# Redesigning a minibinder for PqqD

Our target is coenzyme PQQ synthesis protein D, PqqD, from Nocardia. The site combines a patch of strands with neighboring helices and loops, and we approach it with an 86-residue minibinder.

The target sequence: MTPKQLADISVALQPHAVCRRTTSGLTMLFDRAKGVMYELNESASAIVELLSTDPMPVGQIVDTLCAQFEAPSEEIAADVQVFVDDFLEAGMLKTS

The starting binder: SKREFDFRLAVKFEDFYKYFKDKKERKLVEKVRRMVVRFLKNKSKKEDLEKLLKEVREARKKTKNKDLRRVLEIYEIVFEDFIENN

Predicted starting complex, target first:
Amino acid sequence: MTPKQLADISVALQPHAVCRRTTSGLTMLFDRAKGVMYELNESASAIVELLSTDPMPVGQIVDTLCAQFEAPSEEIAADVQVFVDDFLEAGMLKTS
Amino acid sequence: SKREFDFRLAVKFEDFYKYFKDKKERKLVEKVRRMVVRFLKNKSKKEDLEKLLKEVREARKKTKNKDLRRVLEIYEIVFEDFIENN
């Protein structure tokens, strides 16, 4: 699967993934099934908040973050890809 | 790979409960962590969770330790989710 093919894949939060904003403004992600909690940094919080209502293509996640954060787009894309891969493997995301 | 009940708190995967050196603070954080585990295993009553939630809310209001306040907020959110979805 090429990088362009990954960009077209949509991802969504699993139904058991609880997404909540804390008073710090960062997002807490909670796996209701396993009892595992994640406090996300600012960029990961932005990713999860984009997914909180609807699935989204990975490429669109990257484009949206590029508009929000001051960083090289290639670094943002790499971070998004790592985040998506990690949380697909952790069972917090699914492809849709 | 262990699937037991570790709480991972960040994308950078730092554990909050390890930061507490004060005995009372550490005991409370361990108590709430254990309640989550017991509740997920169906080994505790909703009433016990509600009782601990009151303790968490009171401690969060009283504490001057910002790290404890943040951790207790997270557990408060988790407990409220458990109560409303069980």
């Amino acid at each position: 699967m090429t990088p362009k093919q990954l960009a077209d894949i949509s991802v969504a939060l699993q139904p058991h993934a609880v997404c909540r904003r804390t008073t710090s403004g960062l997002t807490m992600l909670f796996d209701r099934a396993k009892g595992v909690m994640y406090e996300l940094n600012e960029s990961a919080s932005a990713i999860v908040e984009l997914l909180s209502t609807d699935p989204m293509p990975v490429g669109q996640i990257v484009d949206t973050l590029c508009a929000q954060f001051e960083a090289p787009s290639e670094e943002i894309a790499a971070d998004v890809q790592v985040f998506v891969d990690d949380f697909l493997e952790a069972g917090m995301l699914k492809t849709s | 790979s262990k699937r037991e009940f570790d709480f991972r708190l960040a994308v950078k995967f730092e554990d909050f409960y390890k930061y507490f050196k004060d005995k009372k603070e550490r005991k409370l954080v361990e108590k709430v962590r254990r309640m989550v585990v017991r509740f997920l295993k169906n080994k505790s009553k909703k009433e016990d969770l509600e009782k601990l939630l009151k303790e968490v809310r009171e401690a969060r209001k009283k504490t001057k330790n910002k790290d404890l306040r943040r951790v207790l907020e997270i557990y408060e959110i988790v407990f409220e989710d458990f109560i409303e979805n069980n």

Every structure and binding outcome here is computed, and none is measured. We compare each variant with the incumbent, the best design so far.

## F82V

Binder Phe82, in the fourth helix, rests on target Phe30. Against the incumbent, the predicted outcome of F82V is a wash. Valine only grazes Phe30, suggesting that the larger ring is dispensable here. We keep phenylalanine.

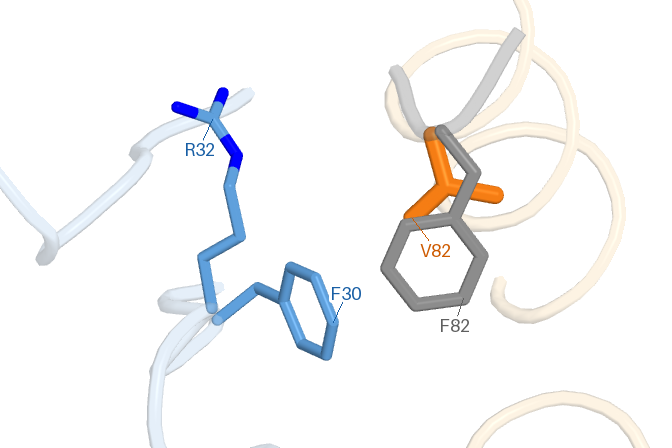
F82V near target Phe30 and Arg32, with the old side chain gray, the new one orange and target residues blue. Here and below, any dashes link polar atoms that lie close in one sampled model; the text counts only contacts that most of the models share.

## N85A

Further along that helix, Asn85 brushes target Arg32. With N85A, the binder is expected to bind about as strongly. Alanine brushes target Arg20 instead, so this position seems peripheral. The incumbent stays.

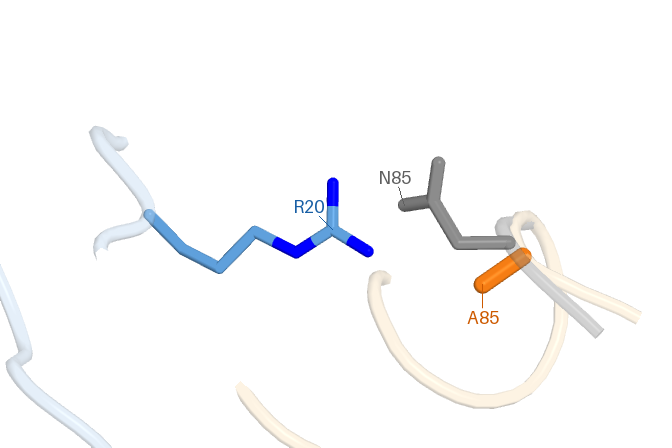
N85A beside target Arg20.

## K2N and L9Q

In the binder's opening loop, Lys2 has no stable contact and Leu9 grazes target Leu40. With both replacements, predicted binding is essentially unaffected. Asn2 stays free, and Gln9 skims target Glu39, Leu40 and Asn41. Such light contacts probably count for little, and we adopt neither.

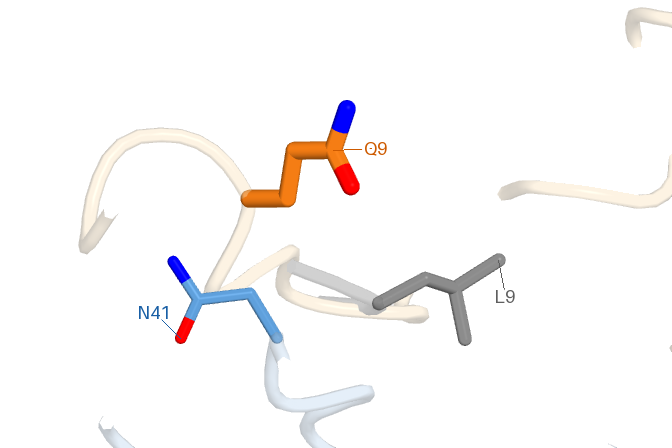
L9Q beside target Asn41.

## F7D and V11N

Binder Phe7, in the same loop, has no steady partner, while strand residue Val11 hydrogen-bonds to target Glu39, backbone to backbone. The model says this pair likely has no effect on binding. Asp7 grazes target Asp79, and Asn11 preserves the bond, which needs no side-chain atoms. The incumbent stays.

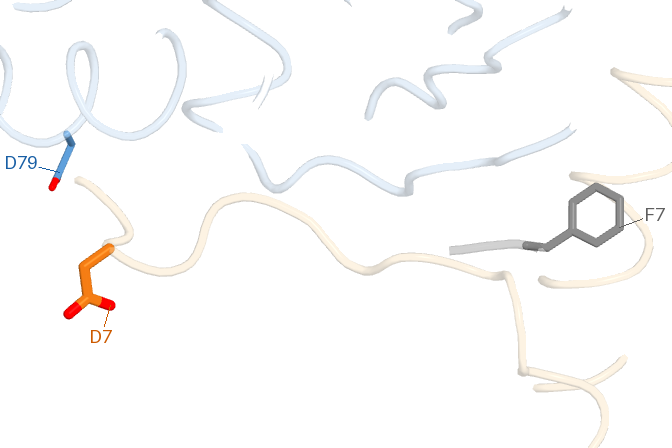
F7D beside target Asp79.

## R8K

Loop residue Arg8 makes no lasting target contact. The computed result of R8K is a draw. Lysine brushes target Asn41, and binder Glu84 gains a salt bridge to target Arg20. The replacement conserves charge, perhaps explaining the small consequence, and we leave it behind.

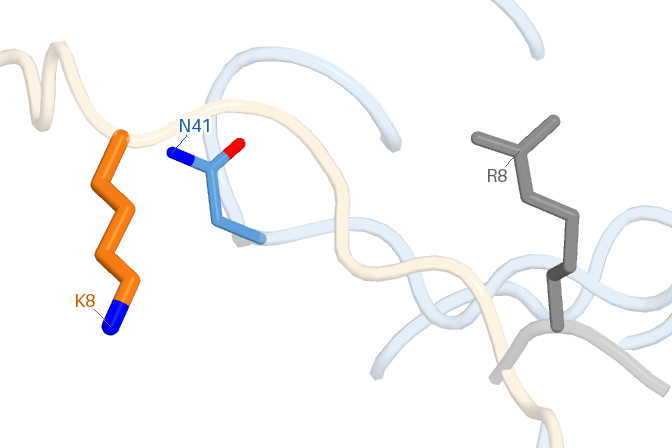
R8K beside target Asn41.

## L9I and I77Q

Binder Leu9 grazes target Leu40, while Ile77, in the fourth helix, lies against target Arg20 and Met28. With these replacements, the binder is predicted to bind less strongly. The model cannot place it reliably, so we have no new contacts to read. Polar glutamine may suit the greasy Met28 surface poorly, but isoleucine's branching could also disturb the loop. We discard both.

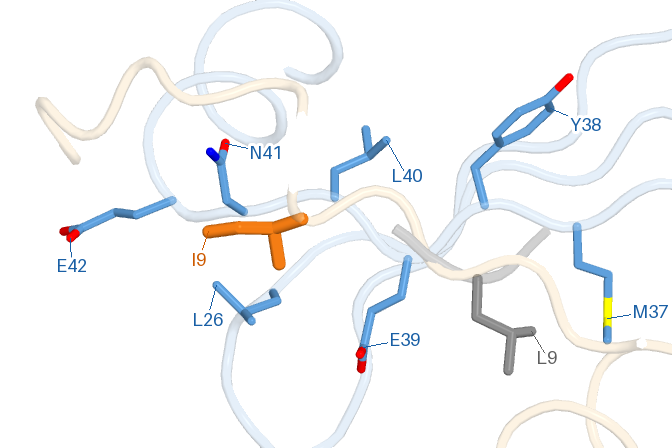
L9I laid onto the earlier pose, near target Leu26 and the stretch from Met37 to Glu42.

## F13V

Phe13, opening the binder's first helix, leans on target Tyr38. With F13V, predicted binding improves. Valine contacts both Met37 and Tyr38 of the target, and forms a backbone hydrogen bond with Met37. The smaller side chain plausibly lets the backbones approach, extending the strand pairing. This variant becomes the incumbent.

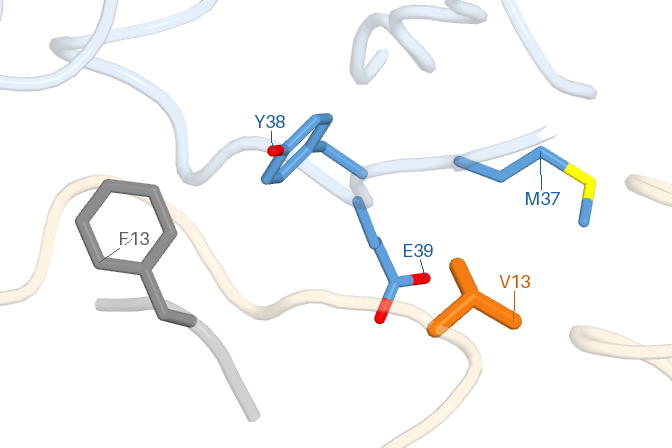
F13V beside target Met37, Tyr38 and Glu39.

## F16I

One turn along, Phe16 has no consistent target contact. According to the model, F16I likely enhances binding. Isoleucine only brushes target Glu39, which hardly explains the gain; packing within the binder may matter. We carry it forward.

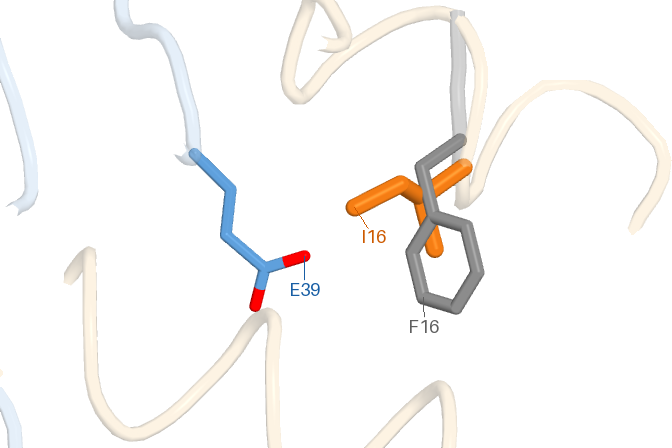
F16I near target Glu39.

## K2N

In this incumbent, Lys2 hydrogen-bonds to the backbone of target Cys66 and lies along Ala67 through Glu70. The predicted outcome for K2N is a tie. Asparagine gives up those contacts, and binder Arg3 loses its hydrogen bond to target Gln68, so the chain's tip apparently contributes little. Lysine stays.

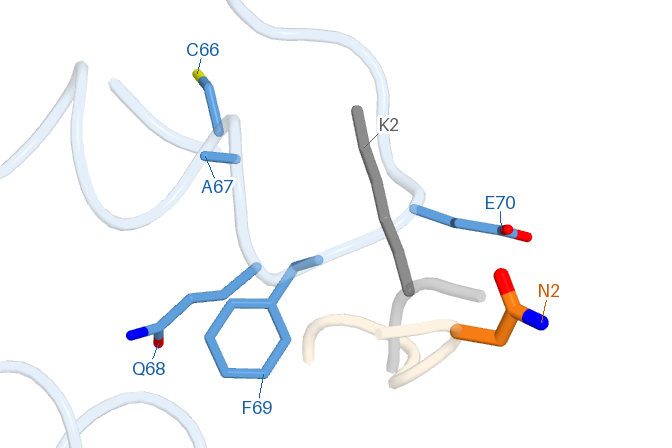
K2N near target Cys66 through Glu70.

## F5D and Y75L

Loop residue Phe5 nestles among target Ser43, Phe69, Ile76 and Asp79, while Tyr75, in the fourth helix, touches target Met37. So edited, the binder is expected to bind far less strongly. The pose shifts: Leu75 retains Met37, but Asp5 merely grazes target Asn41, and binder Arg3 loses contacts. A carboxylate probably fits badly in a partly hydrophobic pocket beside Asp79, though we cannot separate the replacements. We drop both.

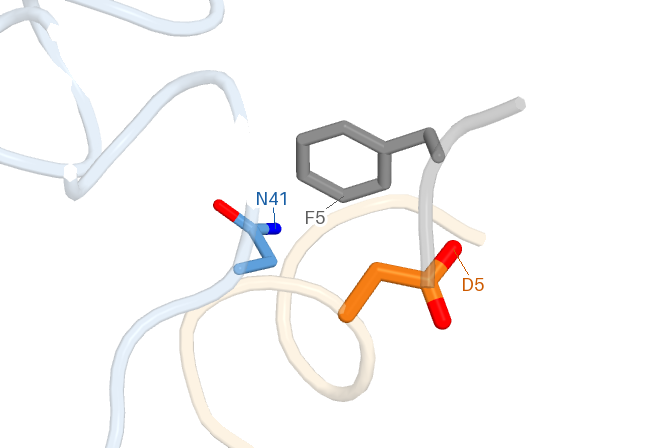
F5D beside target Asn41.

## R3N and I77L

Binder Arg3 forms a salt bridge with target Glu42, hydrogen-bonds to Gln68 and Glu70, and rests on Phe69. Binder Ile77 covers target Arg20, Thr22 and Met28. With this pair, modelled binding improves.

Asn3 only skims its neighbors, while Leu77 keeps isoleucine's partners. Binder Asp81 now meets target Val18, and binder Glu84 bridges to Arg20. Leucine favors helices and may seat this one better, but neither replacement is tested alone. Both enter the incumbent.

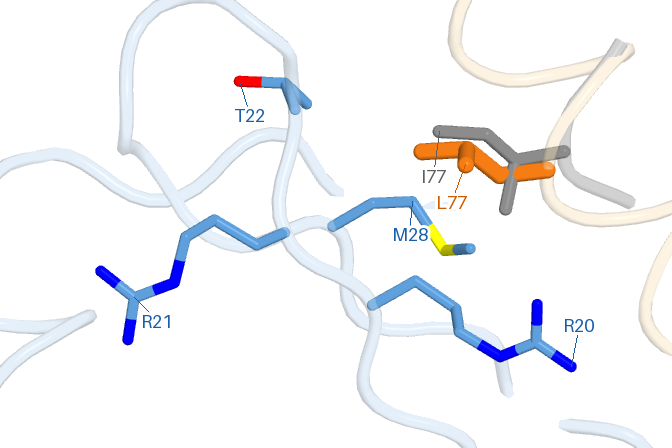
I77L beside target Arg20, Arg21, Thr22 and Met28.

## V11R

Binder Val11 pairs its backbone with target Glu39. The model suggests V11R likely diminishes binding. Arginine keeps that bond but makes no salt bridge, and binder Val36 loses contact with target Phe30. Since asparagine was tolerated in an earlier pair, arginine's length or charge may be the difficulty. We keep valine.

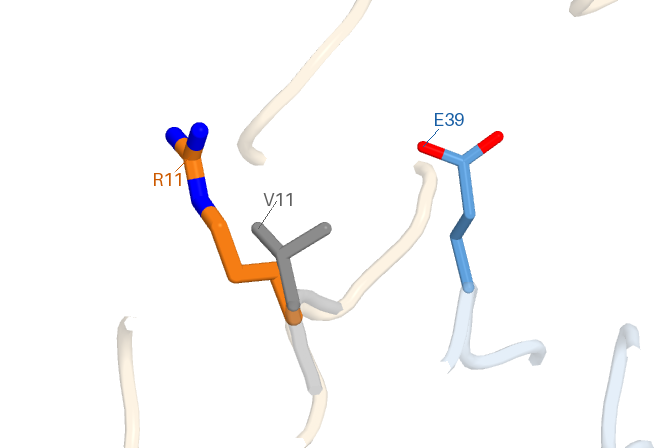
V11R beside target Glu39.

## K2N

Binder Lys2 now only brushes target Gln68 and Glu70. Against this incumbent, K2N is a predicted wash. Asparagine finds no stable partner, again suggesting a position that matters little. The incumbent stays.

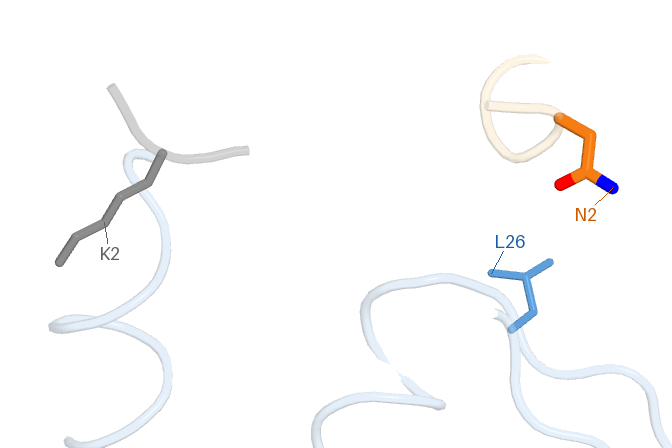
K2N shown with target Leu26.

## N65D

Asn65 sits in a binder loop, with no steady target contact. With N65D, the binder is predicted to bind less strongly. Aspartate finds no partner either, so the contacts leave this loss unexplained. We keep asparagine.

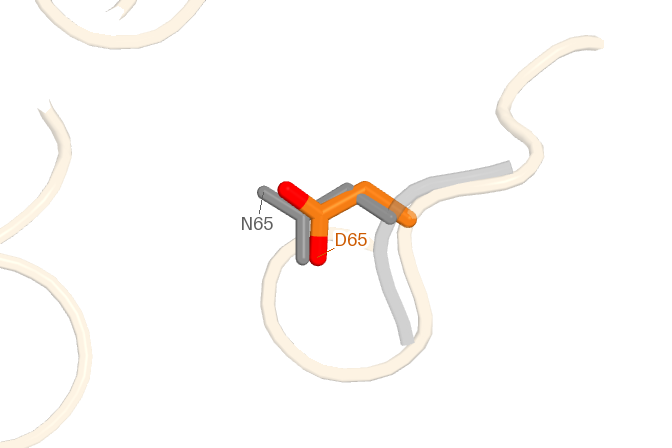
N65D, with no target residue close enough to draw.

## L40Y

Leu40, in the binder's second helix, presses on target Phe30. With L40Y, computed binding suffers badly. Tyrosine lies against target Arg32 instead. Binder Leu77 also loses target Arg20 and Met28, and binder Glu73 stops packing against Thr22. The bulkier ring probably unsettles the fourth helix's seating. We keep leucine.

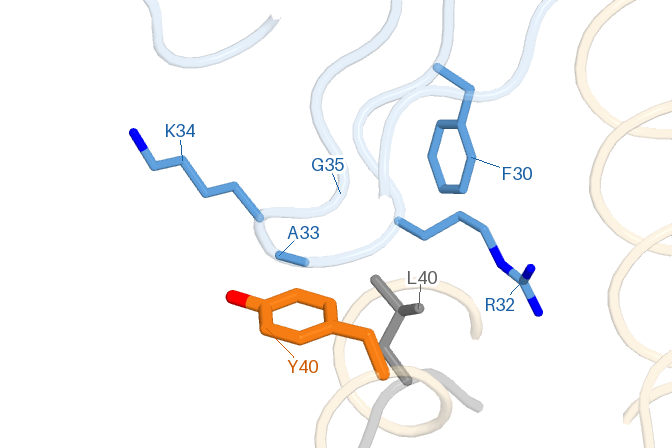
L40Y near target Phe30 and Arg32 through Gly35.

## L9R

Binder Leu9 now pairs its backbone with target Asn41 and sits among Ala44, Asp79, Val82 and Phe83. In the model, L9R likely leaves binding about the same. Arginine keeps all but Ala44 and adds a salt bridge to Asp79. Its long hydrocarbon stem may stand in for leucine, with the new charge pair offsetting the cost of burial. The incumbent stays.

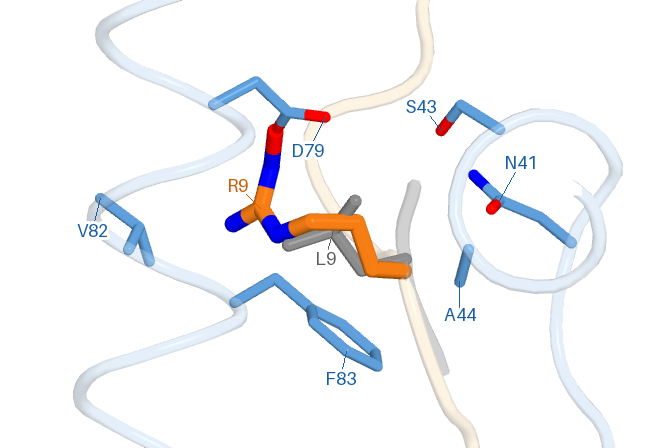
L9R among target Asn41, Ser43, Ala44, Asp79, Val82 and Phe83.

## V13I and I74K

Binder Val13 contacts target Met37 and Tyr38, while Ile74, in the fourth helix, covers target Met28, Met37 and Glu39. The predicted outcome of this pair is a large loss. The pose moves: Ile13 keeps its backbone bond but loses Tyr38, and binder Glu84 parts from target Arg20. Lys74 gains Thr22 and a salt bridge to Glu39. Placing a charge by the methionines may be costly, as may extra bulk at position 13; we cannot apportion the blame. We adopt neither.

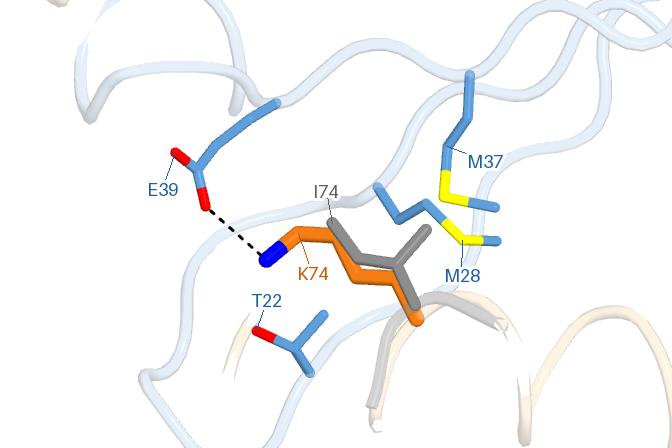
I74K among target Thr22, Met28, Met37 and Glu39.

## What this target wants

The best design carries R3N, F13V, F16I and I77L. It is predicted to bind far better than the start, with a confidently modelled interface.

Its sequence: SKNEFDFRLAVKVEDIYKYFKDKKERKLVEKVRRMVVRFLKNKSKKEDLEKLLKEVREARKKTKNKDLRRVLEIYELVFEDFIENN

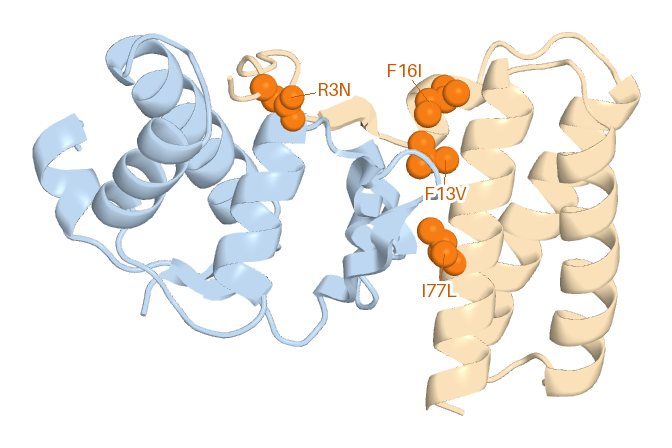
The final complex, with the target pale blue, the binder pale orange and the changed side chains as orange spheres.

The predictions favor backbone pairing from binder positions 9, 11 and 13 to target Asn41, Glu39 and Met37. Compact valine suits positions 11 and 13, whereas position 9 accepts leucine or arginine. Nearby, binder Phe5 fills the pocket by target Phe69 and Ile76, and isoleucine is preferred to phenylalanine at binder position 16.

They also favor a hydrophobic face over target Met28, Phe30 and Met37, built from binder Leu40, Ile74, Leu77 and Val78. Polar partners line its rim: binder Arg70 meets target Glu39, Glu73 meets Thr23, Asp81 meets Arg20 and Arg32, and Glu84 meets Arg20.

The predictions argue against tyrosine at binder position 40, arginine at 11 and aspartate at 65. Polar or charged residues at 5, 74 and 77 also look risky, although each was tested only in a pair. An added salt bridge is no guarantee of better predicted binding; close backbone pairing and well-fitted hydrophobic side chains appear to count for more.